# Mutating a minibinder against a Variovorax GAF domain

The starting design was a 65-residue helical minibinder, set against a GAF domain-containing protein from an unclassified Variovorax.

Target: MKRGSEMPAFDHVEWSERIAAVTAEAYGVDGISAIERSIGGLLRIVREQIDLEVVFVGEFAFGRRIFRHVAARDDDAIIEVGQSHEIDKTICQRIVDGRMPNVMESVARVRMQYGLPPEYGVLGAHIGVPVRFADGGLYGVLCGFSLEARDHLGDRDVKRMEMAANAAARLIAQARGLDVDQAAEALN

Starting design: RREAELRRVRAFVRRVRRRRRNGEPPDPRGTKRFILKFYFDPDVSDESRRLLYRLAAELGWIDAR

The predicted pose of the binder on its target:
């Protein structure tokens, strides 16, 4: 694996086209199943591109981070849809609040610095970005992790994740029956 | 459920310790997966959590308190 300085420039047009290709099934269909499959495909290409073991979308609701979509390299994803943790104990909230960086080569090495629970002492690489609707409203996070440390992640991977997070937000809004520009029901 | 969970955790911990004593090749990836799986399980008992924490400390992955 290269150490980064010789990596090709990030081609956001190509990445945007890959995102569009895997999410095309959701257009013109009112079925939740097609939207869910598109989110699954989106997470799969993200996981493959950033080369991590698990990628997930987590919803922030009711004071908790809830796993809503998961793509894993292995049959055993370590996490399951529906599992949740108190939001204040998660890396996810710390990233959204700006208390932790988007990318960590090894969570284990920085766990104490950021006040994370001891169990994170076995967690390697982590990357995360917020998932926000077009109106700026926070849905949750798009994150990835591996058990091993990784030294190849950088700003281009954050950008890839951000572009994917925007696509995920549009699909989630579609599933809710809401235009991404009209998230007004949550404001009553 | 608590009893079955604790039996699985105890058996796992004993197996990891036995492999180390016998000089068998370590399986750090499988051990980390097991630990994290129980961390992400909201129903994990305090005793299971403590056993896994202690194992992780013995393996040098977290600092013992």
């Amino acid at each position: 694996m290269k150490r980064g300085s010789e990596m090709p420039a990030f081609d956001h047009v190509e990445w945007s086209e890959r995102i569009a290709a895997v999410t095309a099934e959701a257009y013109g269909v009112d079925g939740i199943s097609a939207i869910e499959r598109s989110i699954g495909g989106l997470l799969r290409i993200v996981r493959e591109q950033i080369d991590l073991e698990v990628v997930f979308v987590g919803e922030f609701a009711f004071g908790r981070r809830i796993f809503r979509h998961v793509a894993a390299r292995d049959d055993d994803a370590i996490i399951e849809v529906g599992q949740s943790h108190e939001i204040d104990k998660t890396i996810c909230q710390r990233i959204v609040d700006g208390r932790m960086p988007n990318v960590m080569e090894s969570v284990a090495r920085v766990r104490m610095q950021y006040g994370l629970p001891p169990e994170y002492g076995v967690l390697g690489a982590h990357i995360g970005v917020p998932v926000r609707f077009a109106d700026g409203g926070l849905y949750g996070v798009l994150c990835g992790f591996s058990l091993e440390a990784r030294d190849h992640l950088g700003d281009r991977d954050v950008k890839r994740m951000e572009m994917a997070a925007n696509a995920a937000a549009r699909l989630i809004a579609q599933a809710r029956g809401l235009d991404v520009d009209q998230a007004a029901e949550a404001l009553n | 459920r608590r009893e079955a969970e604790l039996r699985r955790v105890r058996a796992f911990v004993r197996r990891v310790r036995r492999r180390r004593r016998n000089g068998e090749p370590p399986d750090p990836r499988g051990t980390k997966r097991f630990i994290l799986k129980f961390y992400f399980d909201p129903d994990v008992s305090d005793e299971s959590r403590r056993l896994l924490y202690r194992l992780a400390a013995e393996l040098g992955w977290i600092d013992a308190r």

The binder's second helix supplied most of the interface. Its Arg29, Arg33 and Lys37 faced an acidic patch formed by the target's Glu53, Asp74 and Asp76. Its Lys32, Ile35 and Leu36 lay against target Val122, while Phe40 sat among target Phe67, Ile78, Ile79 and His85. The third helix and the following loop reached the short target helix running from Pro118 to Val122.

All structures and binding outcomes here came from computer prediction, and none was measured experimentally. Each design was compared with the parent sequence, meaning the best one up to that point. Mutated positions always belong to the binder.

## Phe40 to Tyr

Changing Phe40 to Tyr was predicted to leave the stability of the complex essentially unchanged. Tyrosine kept the contacts with target Phe67, Ile78, Ile79 and His85, though a backbone hydrogen bond to Gln83 was lost. The added hydroxyl found no steady hydrogen-bond partner, and the mutation was not kept.

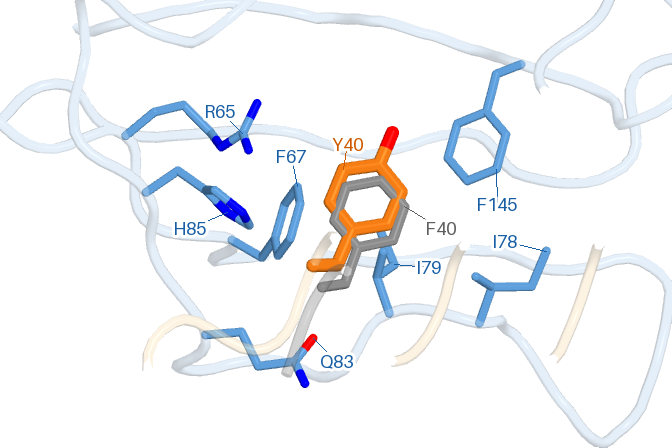
Phe40 to Tyr near target Phe67, Ile78, Ile79 and His85, with the old side chain gray, the new one orange and target residues blue. The close-ups each come from a single predicted structure, whose polar contacts are dashed; the description keeps to bonds found in a majority of the models.

## Arg65 to Tyr

Arg65 to Tyr had no appreciable predicted effect on the complex. Neither side chain at the binder's C-terminus made lasting contact with the target, so the parent sequence stayed.

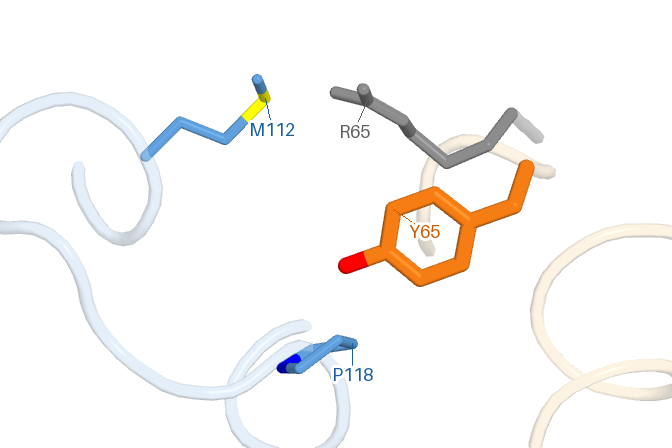
Arg65 to Tyr, with target Met112 and Pro118.

## Lys32 to Gly and Tyr39 to Leu

Together, Lys32 to Gly and Tyr39 to Leu were predicted to destabilize the complex. Lys32 had rested against target Val122 and Leu147, and Tyr39 against His85, Glu119 and Tyr120. The rejected variant could not be placed reliably, so its contacts were unknown. Both mutations trimmed interface side chains, and glycine also tends to weaken helices.

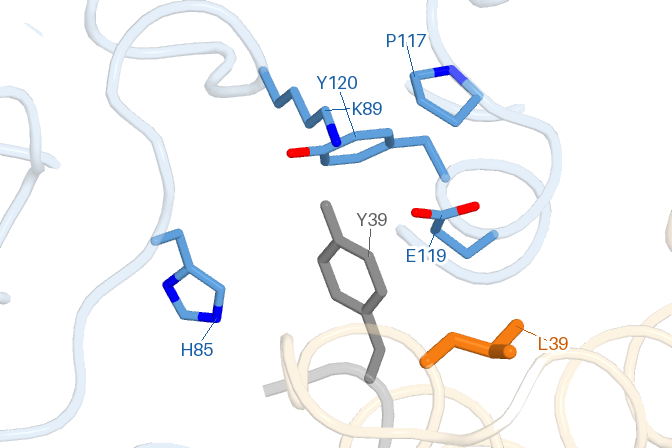
Tyr39 to Leu, with target His85, Glu119 and Tyr120.

## Phe40 to Tyr and Ala56 to Leu

Pairing Phe40 to Tyr with Ala56 to Leu made little difference to predicted stability. Tyr40 lacked phenylalanine's contacts with target Ile78 and Gln83, while binder Tyr39 gained a hydrogen bond to target Tyr120. In the third helix, Leu56 only grazed target Pro118 and Val122, where alanine had made no steady contact. Neither mutation was retained.

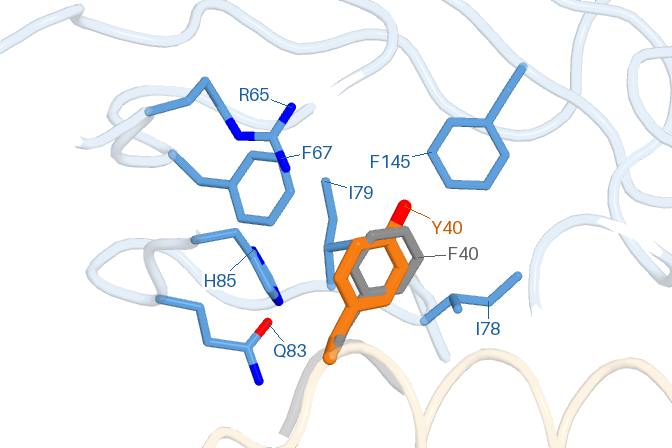
Phe40 to Tyr, with target Phe67, Ile78, Ile79 and His85.

## Arg49 to Leu

The complex was predicted to be about as stable with Arg49 changed to Leu. This removed the third helix's salt bridge to target Glu119, and binder Phe40 lost its backbone hydrogen bond to target Gln83. The ion pair apparently contributed little, as is common at protein surfaces. Arg49 stayed.

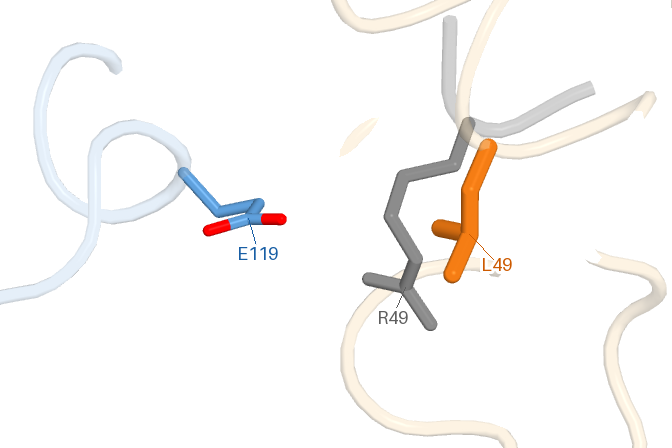
Arg49 to Leu, with target Glu119.

## Arg33 to Asn and Tyr53 to Ser

Arg33 to Asn with Tyr53 to Ser was predicted to destabilize the complex, and was dropped. Arg33 had formed salt bridges with the acidic patch and lain against target Ile78 and Leu147, while binder Tyr53 had covered target Pro118. The variant had no dependable placement. Its smaller polar side chains may have offered too little packing surface, but their effects could not be separated.

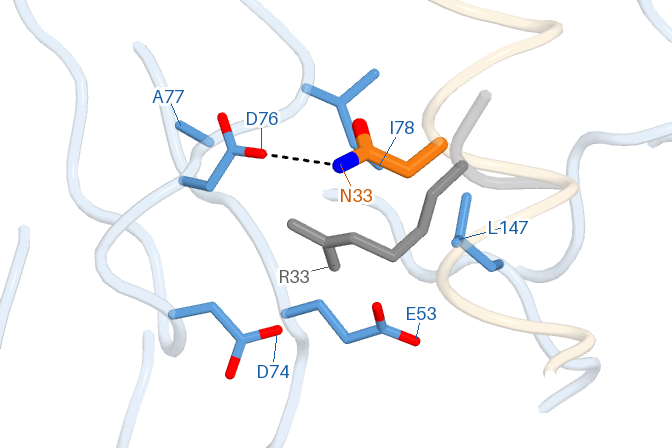
Arg33 to Asn, with target Glu53, Asp74, Asp76, Ile78 and Leu147.

## Arg29 to His and Arg33 to His

Arg29 to His and Arg33 to His were jointly predicted to stabilize the complex. The arginines' salt bridges gave way to hydrogen bonds, from His29 to target Glu53 and from His33 to target Asp76. Both rings lay against target Leu147, and His33 also kept Ile78. Further along, binder Phe40 took over from Tyr39 in making a backbone hydrogen bond to target His85, giving up its bond to Gln83.

Arg29 had sat close to the target's Arg73, so relief of charge repulsion may have helped, as may the compact rings' ability to both pack and hydrogen-bond. Neither mutation was tested alone. This design became the parent sequence.

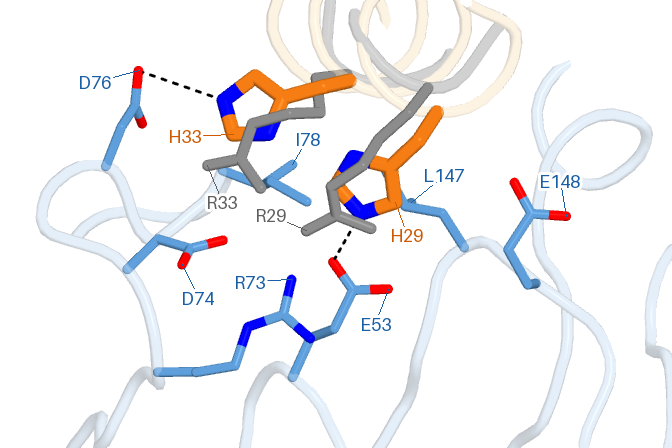
Arg29 to His and Arg33 to His, with target Glu53, Arg73, Asp74, Asp76 and Leu147.

## Lys32 to Arg

Mutating Lys32 to Arg was predicted to destabilize the complex. Arginine preserved the positive charge and touched the same target residues, Val122 and Leu147, so the contacts did not explain the result. Lysine was kept.

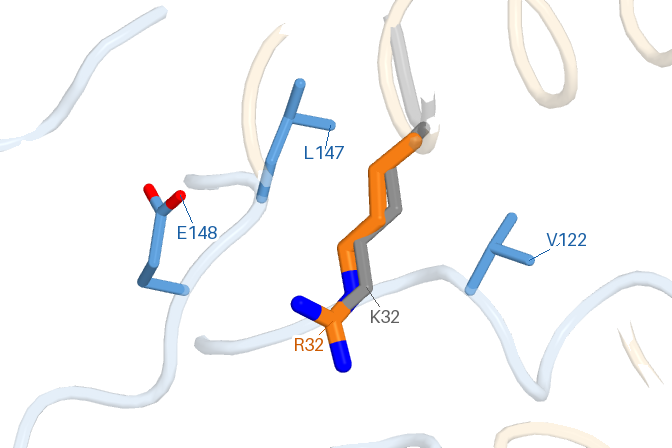
Lys32 to Arg, with target Val122, Leu147 and Glu148.

## Lys32 to Gly and Tyr39 to Leu, with His29 and His33 present

On the histidine-bearing parent sequence, Lys32 to Gly plus Tyr39 to Leu was predicted to destabilize the complex. Leu39 touched target Glu119 as tyrosine had, but Gly32 lost Val122 and only brushed Leu147. Nearby, binder Ile35 left target Val122 and His29 left Leu147, despite new contacts elsewhere. This suggested loosened packing around position 32, although Leu39 could have contributed. The pair was discarded.

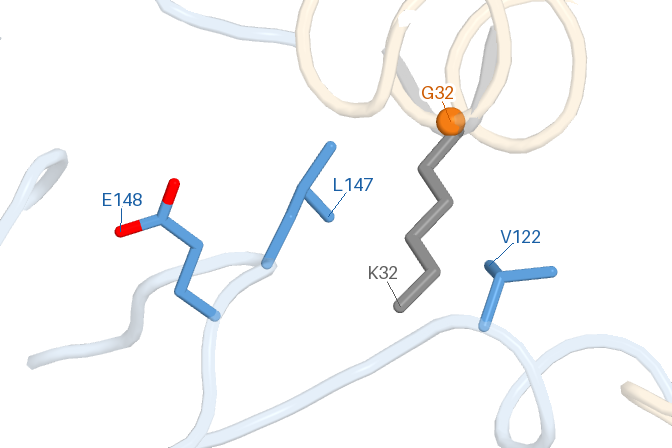
Lys32 to Gly, with target Val122, Leu147 and Glu148.

## Phe38 to Asn and Phe40 to Trp

Combining Phe38 to Asn with Phe40 to Trp was predicted to stabilize the complex. Position 38 made no steady target contact before or after. Trp40 kept target Ile79 and His85, gave up Ile78, and extended to Glu119 and Tyr120. Binder Leu36 also gained target Glu119, while Ile35 lost Val122. The larger ring plausibly bridged the two sides of the site, but its share of the gain was not isolated. Both mutations entered the parent sequence.

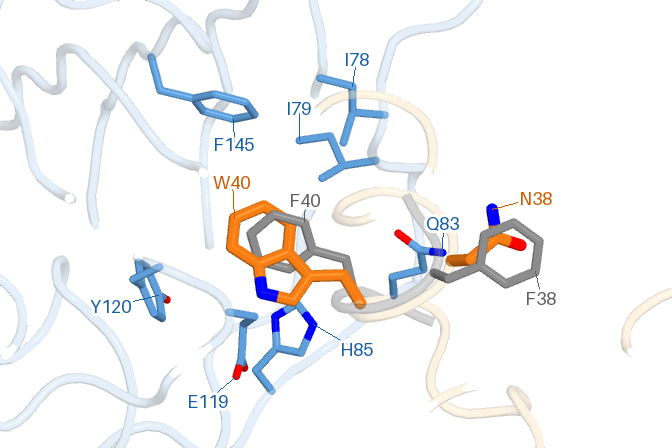
Phe40 to Trp and Phe38 to Asn, with target Ile79, His85, Glu119 and Tyr120.

## Ala56 to Met

Ala56 to Met was predicted to stabilize the complex. Where alanine had fallen short, methionine settled against target Pro118, Glu119 and Val122, and binder Ile35 regained Val122. Its long, flexible, nonpolar side chain probably reached a surface that branched leucine had only skimmed, though leucine was tested in a different background. Met56 was carried forward.

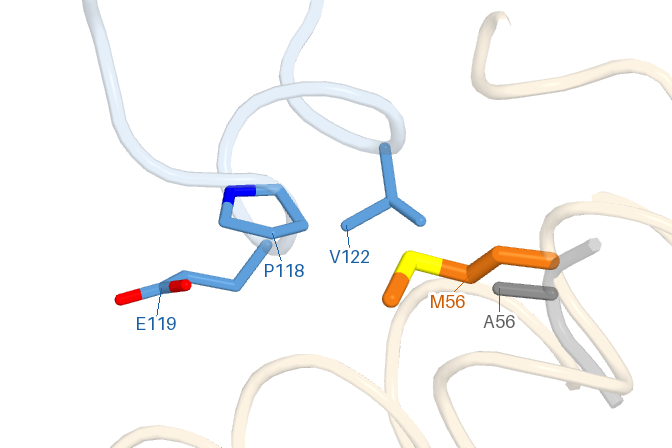
Ala56 to Met, with target Pro118, Glu119 and Val122.

## Trp40 to Met

With Trp40 changed to Met, predicted stability hardly moved. Methionine held target Ile79 and His85, including the backbone hydrogen bond, but lost Glu119 and Tyr120. Binder Lys37 regained target Ile78. Tryptophan's extra reach therefore seemed dispensable in this background, though the parent sequence retained it.

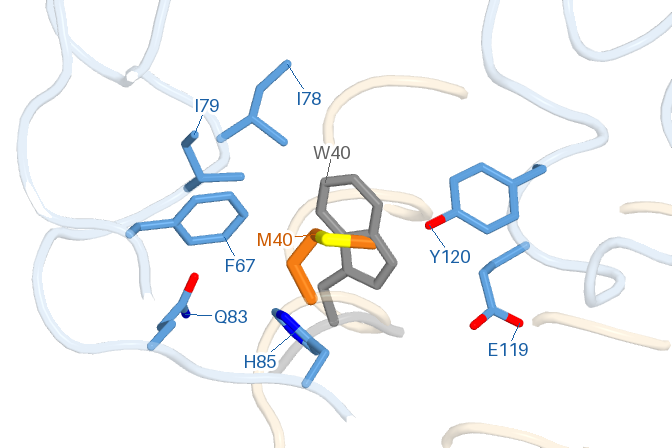
Trp40 to Met, with target Ile79, His85, Glu119 and Tyr120.

## Thr31 to Ile

Thr31 to Ile was predicted neither to stabilize nor to destabilize the complex appreciably. Although in the main binding helix, neither residue engaged the target, so the added nonpolar surface had no partner there. Thr31 remained.

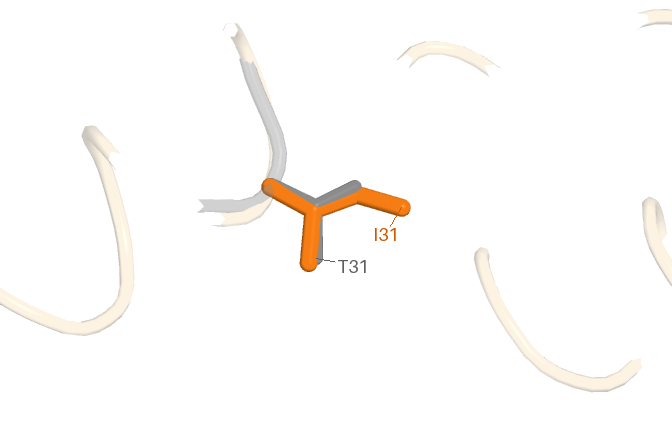
Thr31 to Ile, with no target residue near enough to be drawn.

## Lys32 to Gly and Trp40 to Met

Lys32 to Gly alongside Trp40 to Met was predicted to destabilize the complex greatly. Gly32 scarcely reached target Val122 and Leu147, and binder Met56 lost target Pro118. Met40 again lacked Glu119 and Tyr120, though it picked up Phe67 and Gln83. Because Met40 alone had been tolerated, glycine was the likely cause, through lost packing or a less stable helix. The design was rejected.

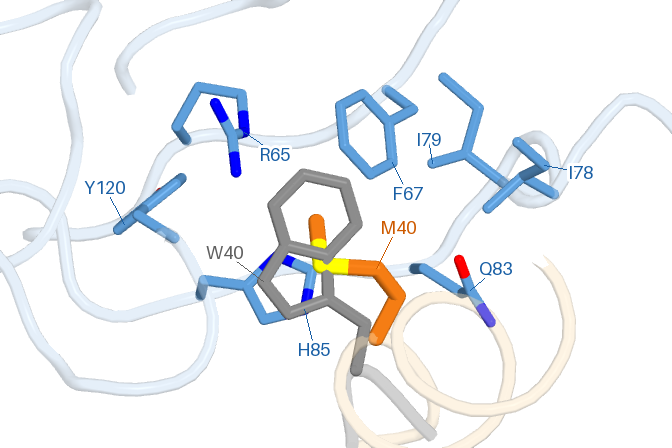
Trp40 to Met, with target Phe67, Ile79, Gln83 and His85.

## Trp40 to Thr and Met56 to Lys

A large destabilization was predicted for Trp40 to Thr with Met56 to Lys. The variant's position on the target was too uncertain to assign contacts. Threonine may have been too short to span target Ile79 and His85, while lysine brought a charge to the position facing Pro118 and Val122. Either could have been responsible, and neither was kept.

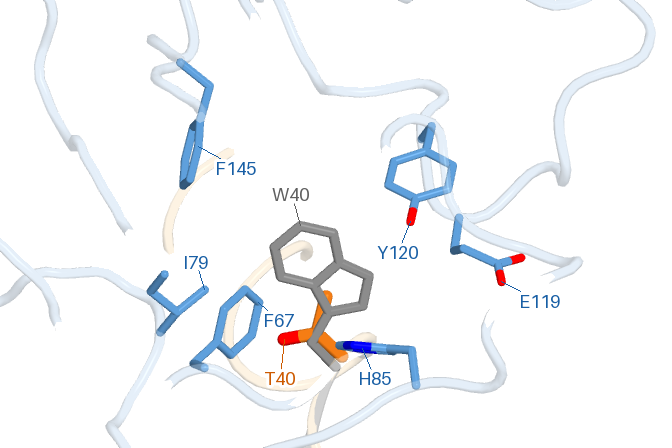
Trp40 to Thr, with target Ile79, His85, Glu119 and Tyr120.

## Lys32 to Leu and Asp63 to Glu

Lys32 to Leu and Asp63 to Glu together were predicted to destabilize the complex severely. No trustworthy binding arrangement emerged, and the parent sequence stood. Asp63, in the terminal loop, had made no steady target contact, so suspicion fell on Leu32, without proof. Lysine's slender, unbranched chain may have fitted against target Val122 and Leu147 in a way that leucine could not.

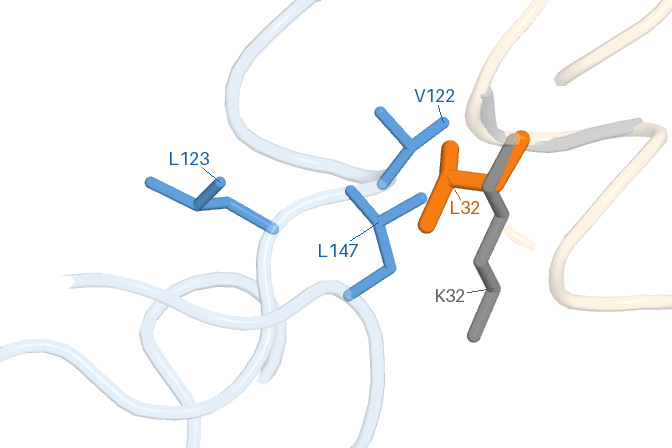
Lys32 to Leu, with the variant laid onto the parent sequence's pose beside target Val122, Leu123 and Leu147.

## Lys37 to Phe and Trp40 to Phe

The complex was predicted to be much less stable with Lys37 to Phe and Trp40 to Phe. Phe37 lost the salt bridge to target Asp76 and lay against Glu80 instead. Phe40 kept target Ile79, His85 and Tyr120 and added Phe67, but it lost Glu119, as did binder Leu36 and Met56. Since phenylalanine had served at position 40 before, losing Lys37 was a plausible cause, though untested alone. Both mutations were dropped.

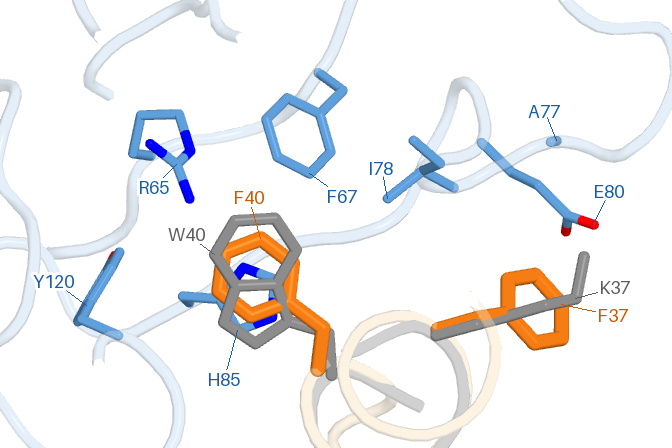
Lys37 to Phe and Trp40 to Phe, with target Phe67, Glu80, His85 and Tyr120.

## Trp61 to Tyr

Trp61 to Tyr left the complex's predicted stability about where it was. Either ring in this loop lay against target Val122, suggesting that the smaller one sufficed. Trp61 was retained.

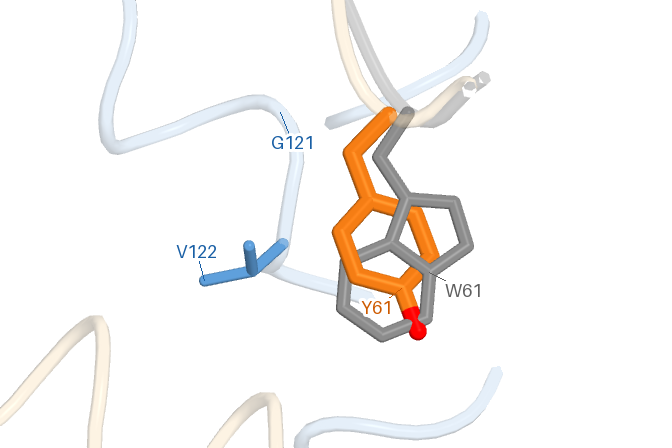
Trp61 to Tyr, with target Gly121 and Val122.

## The best design

The best design carried Arg29 to His, Arg33 to His, Phe38 to Asn, Phe40 to Trp and Ala56 to Met. It was predicted to form a far more stable complex than the starting design, with a confidently modelled interface.

Final sequence: RREAELRRVRAFVRRVRRRRRNGEPPDPHGTKHFILKNYWDPDVSDESRRLLYRLMAELGWIDAR

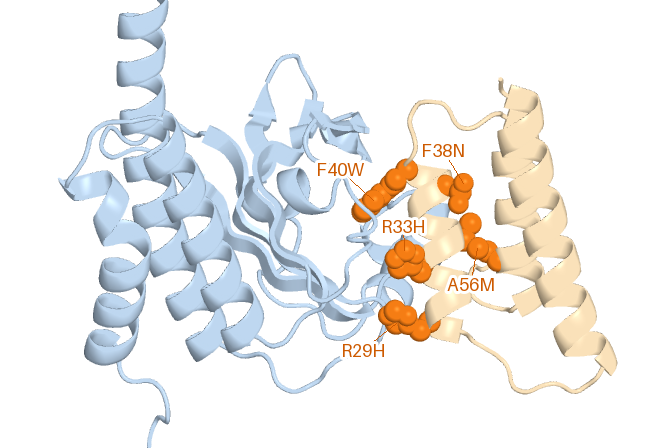
The whole final complex, with the target pale blue, the binder pale orange and the side chains that differ from the start as orange spheres.

## What this target wants

The predictions favored an interface carried by the binder's second helix. Facing target Glu53, Asp76 and Leu147, histidines at 29 and 33 were preferred as a pair to arginines. Position 32 favored lysine against target Val122 and Leu147, since every design replacing it fared worse, even with arginine. Lys37 appeared worth keeping for its salt bridge to target Asp76.

Position 40 suited a large, mostly nonpolar side chain against target Ile79 and His85, with methionine about matching tryptophan. Methionine at 56 gave the only gain traced to a single mutation, joining binder Ile35, Leu36, Tyr53 and Trp61 around the target's Pro118 to Val122 helix.

The predictions argued against glycine at 32 and, less certainly because they came in pairs, against Leu32, Asn33, Phe37, Leu39, Thr40, Ser53 and Lys56. They showed little to gain from the mutations tried at 31, 49, 61 and 65.